# Designing a minibinder for a Bacillales oxidoreductase

Our target is an oxidoreductase from Bacillales: MKLGFIGCGIISDAHLQGLISLKNEGKPAFDIAAVCDLDPDKAGRFAAKVSEETGVRPNVYTDYRKMLERENLAAVSILVTHDVHHTVAEDCFAAGVHVQMQKPLAISPSFGRKMIDDAAKYGKVLTLCEPSILGAGNVATAKAVQDGLIGSVYLVMDYATSPVRNGFFAGTPWRHMKGRAGAGWINDHGVHRTHSFLEVVGAVDEVFAYTKIFEKVRTDGSVTIEPTGEDVAVTVLRFAGGALGHWMCATAIHGEGTGGLHLYGSKGSLRPGQHALLDSGSRISHQELIEQYAGNVVQDPFAHSFQELWDAIADGTPPLSSSAKCLEALSVVFAALESAHTGQPVKVSEIVDGSRHAYEDTVIAEMSM

We start from this minibinder: MTEEELDKLYRAADKQIKKVVKPGDYLLDAELDEEKKVAFELYEISPGVYRVIIADPNSKDGDAKVVDFNKDN

Folding the sequences together gives this model.
């Protein structure tokens, strides 16, 4: 099946390596027929990289609508800024093309719902590339918890505090603006965490959060930005299964950060990527968890994402995270943002169904500017 | 940047990054600062440990800067 790329930024090389990995293992893999970027130098560079690695140079475009018209694609990988995910996806679906979307699903929940509705309307597959749930270690962790390895989960603690502060995103002005990115760090990085919560623990019922912009001016010395996306978010979670959670997502960190997902259950504890410690005294290493629970999942999460896209197109095999779960993961982020905006606890279902949208209205207003 | 400049930058950054990245490390996010010509990559490198790799091909040392979020002994 033929694949096109829409967006040729640095992340596109990881998607290319995922496809090469599948081919090297003798597994079904898309052929890259076309690549598109508004910057012809980025598209040209990626096309040359594809040619070097696969022996076939894809056609190069600067207008993805022309690519959709001129190419006979089965699918596209969409690797563009958050604010245009829904527009590009609709055009692809209308052209009869299946979609792999980069995280997050959309800039905000209303556009995520629109994207899911559009996929259904045109009878097309929509999958999400979320690396944090597609790796063998994350698959193993989710299965181990679901199989009751640590019993019923009581407490989830998750900290993602980065000592690189806002420097990671200084060269990408759009990431600092909620009208382009949806929010700050809680959306850009936090979706990795909310996808993990859903796969490992289950649905989130309700959240309460505080968010703030501590660093009101961000600069790399040549570009200066007045951000509208938060740099610190502190969230309390209630899971539908009864677990409680504490979630911190921050980039305004000086000195050193802290991180990790910790799970505490009725029969033991688990640190995903480290070990489980059971009430019996048994200690199960991360490698042992993979061996026992990962099955035959491919190691490269980008390869796994393309395998999911292929299987969904070929025989209707559902991906690990359904489009509904992808919307739910995004909606946990926006439930936290809504809670901080309104000063009230927020049901995740109210974000999913769109009955609460006060924060999102501020995103939409900034998109029009 | 031109296509040729981008290709040169990506190859030099990749060379620096490959010195640090081990088999089994998972790439989560990647970004390029075009103004500074610096690549940033976020990895999960061991159980519960995240690493930012900052590749600056114009640095005097020629090595990537590495920042770990947390690390257990």
């Amino acid at each position: 099946m033929k694949l096109g790329f829409i967006g040729c930024g640095i992340i596109s090389d990881a998607h290319l390596q995922g496809l090469i990995s599948l081919k090297n293992e003798g597994k079904p893999a898309f052929d890259i027929a076309a690549v598109c970027d508004l910057d012809p130098d980025k598209a040209g560079r990626f096309a040359a990289k594809v040619s070097e690695e696969t022996g076939v140079r894809p056609n190069v475009y600067t207008d993805y609508r022309k690519m959709l018209e001129r190419e006979n694609l089965a699918a596209v990988s969409i690797l563009v800024t958050h604010d245009v995910h829904h527009t590009v996806a609709e055009d692809c679906f209308a052209a009869g093309v299946h979609v792999q979307m980069q995280k997050p699903l959309a800039i905000s929940p209303s556009f995520g719902r629109k994207m899911i509705d559009d996929a259904a309307k045109y009878g097309k597959v929509l999958t999400l590339c979320e690396p944090s749930i597609l790796g063998a270690g994350n698959v193993a962790t989710a299965k181990a918890v679901q199989d009751g390895l640590i019993g019923s989960v009581y407490l989830v603690m998750d900290y993602a505090t980065s000592p690189v502060r806002n420097g990671f995103f200084a060269g990408t002005p759009w990431r600092h603006m909620k009208g382009r990115a949806g929010a700050g760090w809680i959306n850009d990085h936090g979706v990795h965490r909310t996808h993990s919560f859903l796969e490992v623990v289950g649905a989130v019922d309700e959240v309460f959060a505080y968010t703030k912009i501590f660093e009101k001016v961000r600069t790399d010395g040549s570009v200066t930005i007045e951000p509208t996306g938060e740099d610190v978010a502190v969230t309390v979670l209630r899971f539908a299964g009864g677990a409680l959670g504490h979630w911190m997502c921050a980039t305004a960190i000086h000195g050193e950060g802290t991180g990790g997902l910790h799970l505490y259950g009725s029969k033991g504890s688990l640190r995903p990527g480290q070990h489980a410690l059971l009430d019996s005294g048994s200690r199960i290493s991360h490698q042992e968890l993979i061996e026992q629970y990962a099955g035959n999942v491919v190691q490269d999460p980008f390869a796994h994402s393309f395998q999911e896209l292929w299987d969904a197109i070929a025989d209707g095999t559902p991906p690990l995270s359904s489009s509904a779960k992808c919307l739910e993961a995004l909606s946990v982020v926006f439930a936290a943002l809504e809670s901080a905006h309104t000063g009230q606890p927020v049901k995740v279902s109210e974000i999913v169904d769109g009955s609460r949208h006060a924060y999102e209205d501020t995103v939409i207003a900034e998109m029009s500017m | 940047m031109t296509e040729e400049e981008l290709d040169k930058l990506y190859r030099a950054a990749d060379k620096q990054i490959k010195k640090v990245v081990k088999p089994g490390d998972y790439l989560l996010d990647a970004e390029l600062d075009e103004e500074k010509k610096v690549a940033f990559e976020l990895y999960e490198i061991s159980p519960g440990v995240y690493r930012v790799i900052i590749a600056d091909p114009n640095s005097k040392d020629g090595d990537a800067k590495v920042v770990d979020f947390n690390k257990d002994n």

All structures and binding outcomes here are computed, not measured.

## The first helix and the neighbouring strands

We begin with D to M at position 33 and E to R at position 41. The binder's D33 rests on target G171, near the like-charged target D220, while its E41 only grazes target I10. Against the target, this mutant is predicted to perform far worse than the start, which remains the working design. It has no reliable bound pose, and we cannot separate the two effects.

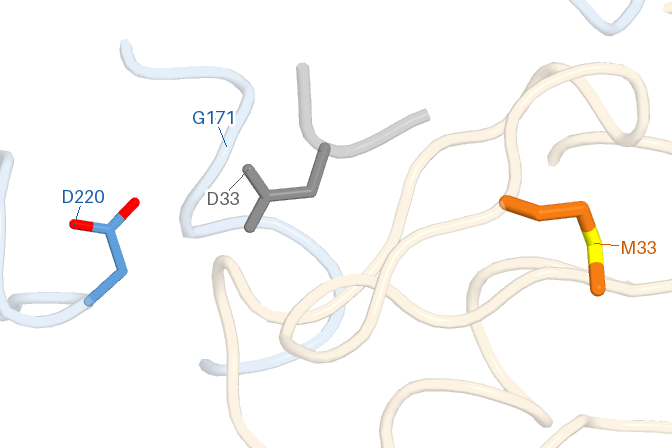
D to M at position 33, overlaid on the earlier pose near target G171 and D220, with the old side chain gray, the new one orange and target residues blue. Throughout, dashed lines are the polar contacts of just the one model drawn; the discussion ignores those that don't recur across predictions.

Next come M to Q at position 1 and A to T at position 30. Binder M1 hardly reaches target D41, but binder A30 sits against target I10 and I11. As far as predicted binding goes, the pair is highly detrimental. No convincing pose emerges. Threonine may be too bulky and polar for those isoleucines, though it is not tested alone.

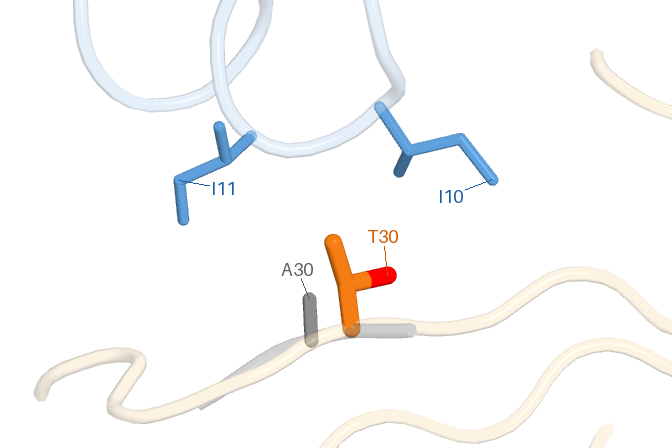
A to T at position 30, beside target I10 and I11.

Now we combine E to S at position 31, D to T at position 33 and V to I at position 52. Binder E31 touches target T172 and forms a salt bridge with target R175; binder D33 and V52 meet target G171 and V164, respectively. The mutant shows greatly reduced binding in the prediction. Without a dependable structure, the cause stays open.

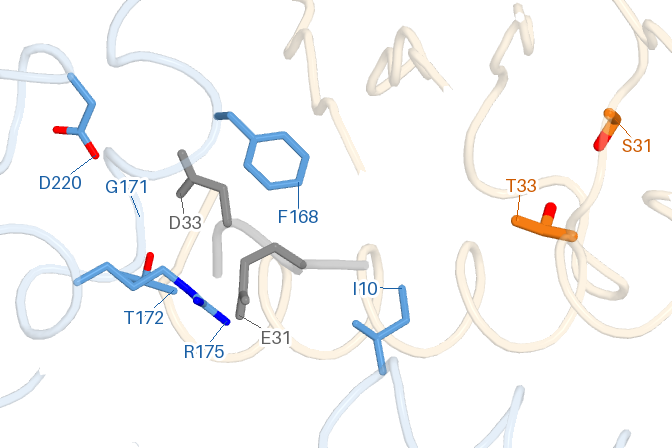
E to S at position 31 and D to T at position 33, overlaid near target T172, R175 and D220.

What about F to Y at position 40? This second-strand phenylalanine just brushes target G167. Binding-wise, the mutant is predicted to be essentially unchanged. Tyrosine also only brushes that glycine, so its hydroxyl probably adds little, despite some shifts in polar contacts elsewhere. We keep the start.

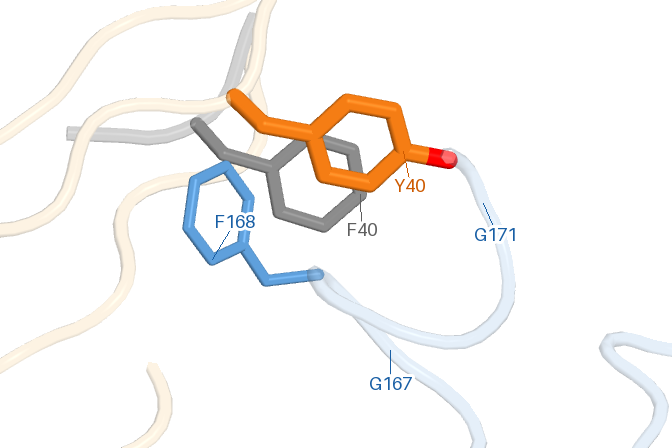
F to Y at position 40, near target G167, F168 and G171.

On the first helix we try R to E at position 11, where the arginine forms a salt bridge with target E52. This mutant is predicted to perform far worse than the working design. It cannot be placed confidently, plausibly because reversing the charge turns attraction into repulsion.

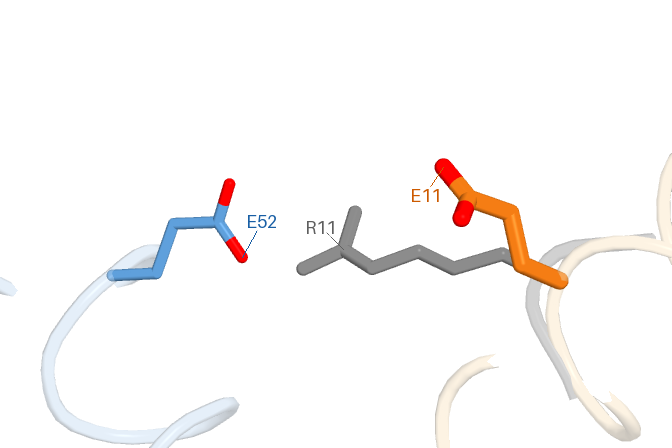
R to E at position 11, with target E52.

## The first strand and the loops

Take Y to T at position 26, D to Y at position 29 and K to R at position 36. Binder Y26 lies against target G135 and P301, and binder K36 against target D220. Binder D29 pairs with target K103 and hydrogen-bonds to target H192, close to the target's acidic D188. For predicted binding, the combination is severely detrimental. There is no trustworthy pose; a large ring may crowd the polar site around position 29, but any of the three could contribute.

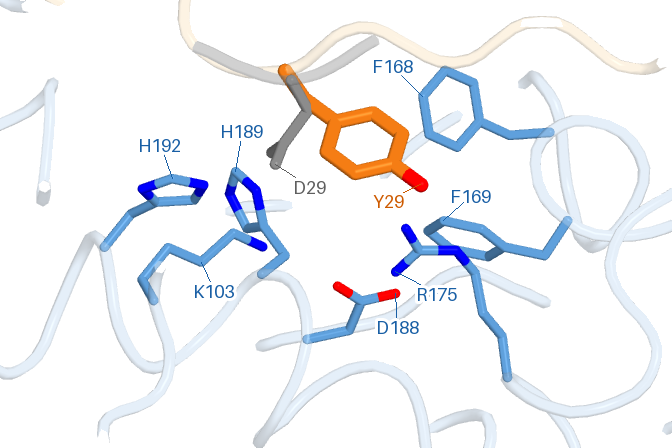
D to Y at position 29, overlaid among target K103, D188 and H192.

Now consider Y to I at position 26 alone, replacing the ring that meets target G135 and P301. The mutant shows greatly improved predicted binding and becomes the working design. Isoleucine keeps target P301 and reaches target P131, while binder Y50 gains target A160. Binder D29 loses its hydrogen bond to target H192, and binder D33 leaves target G171. A compact hydrophobic side chain probably fits the two prolines better.

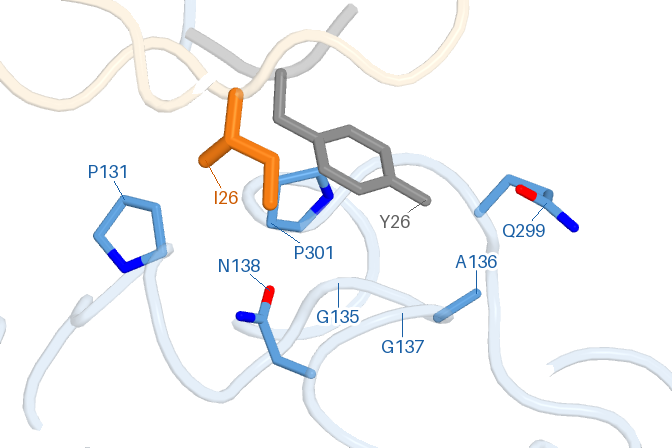
Y to I at position 26, near target P131, G135 and P301.

From here we make E to D at position 31, D to E at position 33 and G to S at position 48. Binder E31 pairs with target R175, binder D33 lies near target D220, and binder G48 shares a backbone hydrogen bond with target G260. Binding-wise, the mutant is predicted to be badly impaired. Its placement is uncertain; perhaps the loop needs glycine's flexibility, though the altered acids may matter too.

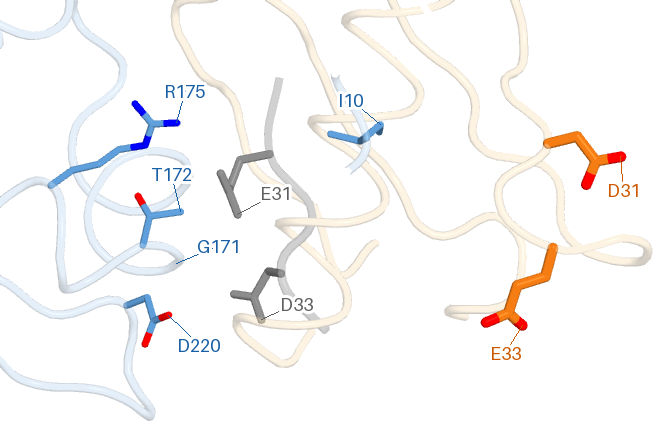
E to D at position 31 and D to E at position 33, overlaid near target R175 and D220.

Next are L to Q at position 27 and L to I at position 28. The first leucine nestles against target I11 and F302, the second against target S132 and H192. This mutant is expected to bind far worse than the working design, and it has no credible pose. Glutamine would bring polarity to a greasy patch, and isoleucine branches nearer the backbone; either could spoil the fit.

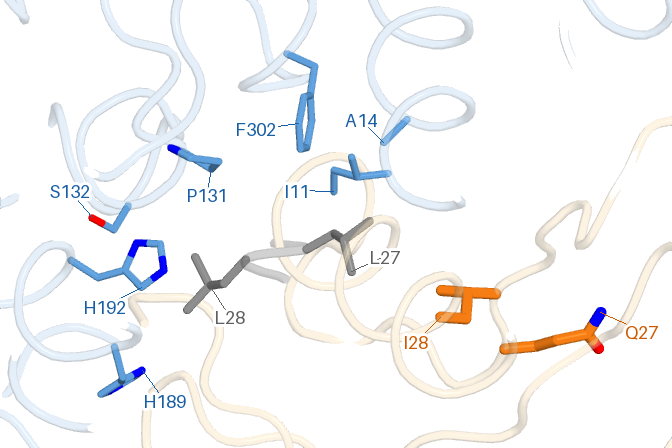
L to Q at position 27 and L to I at position 28, overlaid near target I11, S132, H192 and F302.

## Across the helix, sheet and loops

Consider Y to Q at position 10 with E to N at position 31. The tyrosine leans on target I10 and R45, and the glutamate contacts target T172 and R175. As far as predicted binding goes, the pair is about neutral, and we leave it behind. Glutamine loses target I10 but hydrogen-bonds to target R45; asparagine keeps target T172 without the salt bridge. That bridge may be dispensable, or the new hydrogen bond may compensate.

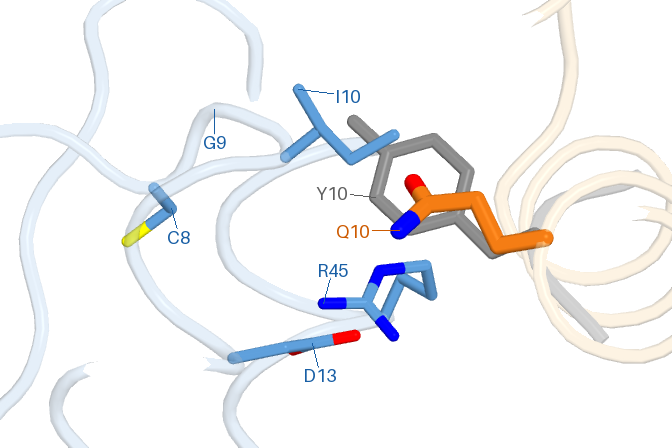
Y to Q at position 10, beside target I10 and R45.

We turn to D to K at position 33, near target D220, and G to Q at position 48, whose backbone bonds to target G260. The mutant shows sharply reduced predicted binding. No reliable pose results, although lysine might seem suited to an acidic neighbour. Losing glycine is again a suspect, but position 33 changes both times.

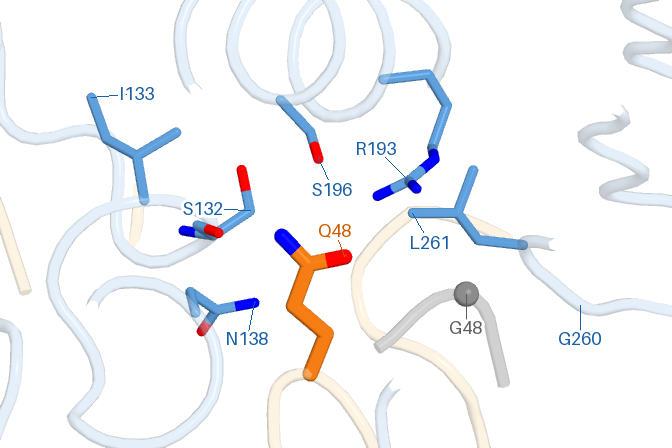
G to Q at position 48, overlaid near target N138, G260 and L261.

Now we take Y to P at position 50, F to T at position 69 and K to E at position 71. Binder Y50 contacts target A160 and H189 and hydrogen-bonds to target R193. Binder F69 meets target T161, S162 and W185, with a backbone bond to target T258, while binder K71 skims target G257. Binding-wise, the mutant is predicted to be severely impaired. We get no firm pose. Two aromatic rings are gone and proline may disrupt the third strand, though no cause is isolated.

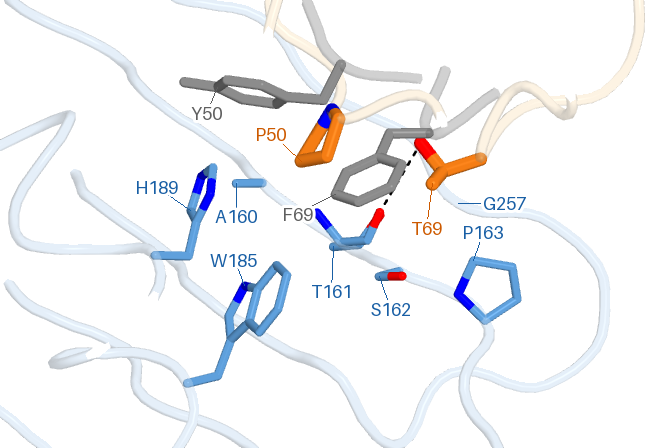
F to T at position 69 and Y to P at position 50, near target A160, S162, W185 and H189.

We revisit F to Y at position 40, where phenylalanine now rests on target F168. This mutant is predicted to perform on par with the working design, which we retain. Tyrosine keeps the same contact, suggesting that either ring serves.

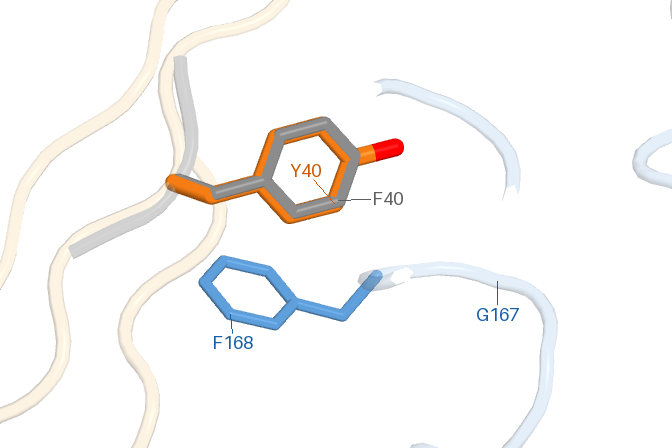
F to Y at position 40, beside target G167 and F168.

That substitution returns alongside V to I at position 67 and F to L at position 69. Binder F40 touches target F168, binder V67 touches target V164, and binder F69 covers target T161, S162 and W185. For predicted binding, the trio is beneficial, and all three enter the working design. Binder Y40 and I67 hold no steady contact, and its L69 keeps only target S162. Elsewhere, binder P47 gains packing and a backbone hydrogen bond with target L261, binder N70 reaches target G257, and binder K36 leaves target D220. The loops may settle better, but the local contacts do not explain the gain.

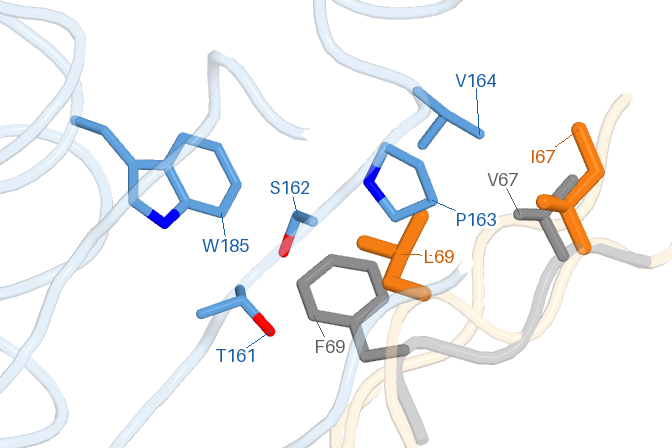
F to L at position 69 and V to I at position 67, near target S162, V164 and W185.

Next we pair I to V at position 26, which touches target P131, with E to Y at position 41, which scarcely reaches target I10. The mutant shows improved predicted binding and becomes the working design. Valine contacts target P131 and P301, and tyrosine lies against target I10. Binder L28, E31 and D33 gain packing with target S132, R175 and A170, respectively. Added nonpolar contact probably helps, though neither substitution can claim the credit alone.

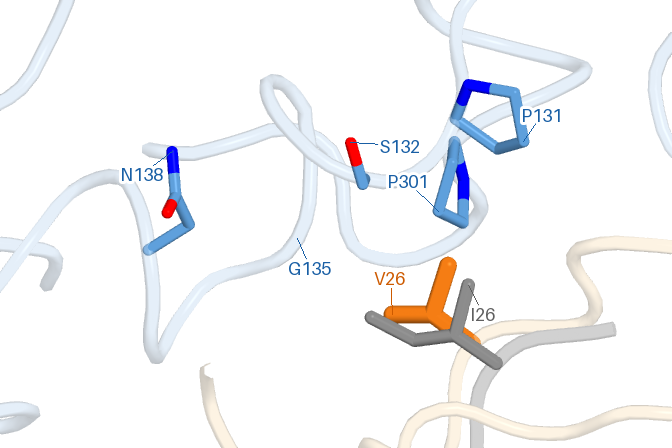
I to V at position 26, near target P131 and P301.

Here R to E at position 11 comes with K to G at position 71. The arginine pairs with target E52, near the positive target K49; the lysine grazes target G257. Binding-wise, the mutant is predicted to be impaired, so we set it aside. Glutamate finds no steady partner, glycine still grazes target G257, and binder D33 loses target A170. The missing salt bridge is the likely cause, consistent with the earlier single substitution.

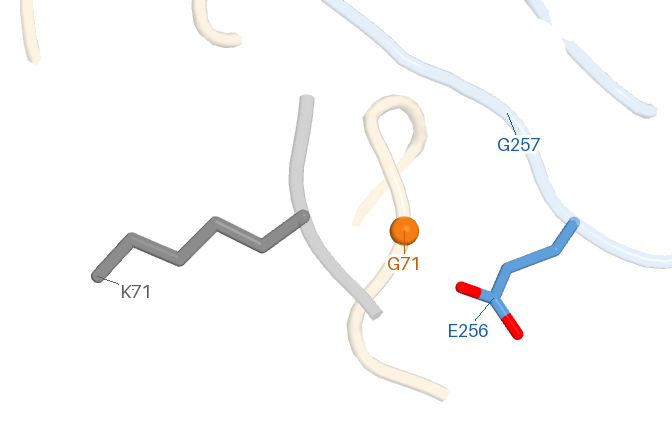
K to G at position 71, near target E256 and G257.

## The whole interface

The best design carries V26, Y40, Y41, I67 and L69, and is predicted to bind far better than the start, with a confidently modelled interface: MTEEELDKLYRAADKQIKKVVKPGDVLLDAELDEEKKVAYYLYEISPGVYRVIIADPNSKDGDAKVIDLNKDN

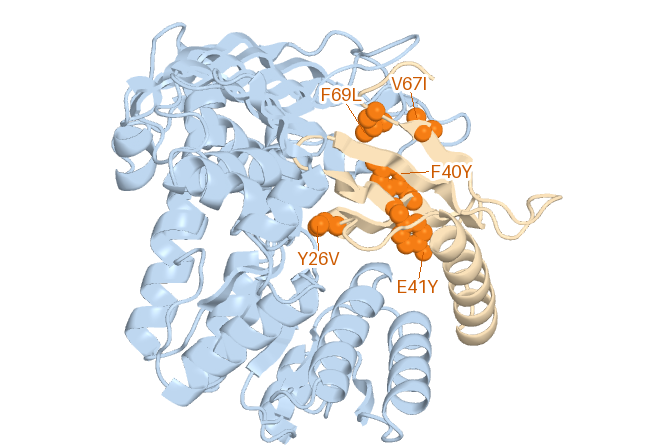
The final complex, with the target pale blue, the binder pale orange and side chains that differ from the start as orange spheres.

So what does this target want? The predictions favor a compact hydrophobic residue at binder position 26, against target P131 and P301; isoleucine replacing tyrosine is our clearest single gain. They also favor arginine at position 11, opposite target E52.

Other preferences rest on contacts and combined substitutions. Binder L27, A30 and Y41 cover the target's nonpolar I10, I11 and F302, and binder L28 meets target S132 and H192. Binder Y50 offers a ring and a hydrogen bond to target R193. Leucine serves at position 69, and position 40 accepts phenylalanine or tyrosine.

The predictions argue against an acid at position 11. More tentatively, they disfavor polar residues at 27 and 30, a bulky ring at 29, proline at 50, and replacing the binder's D33 or G48.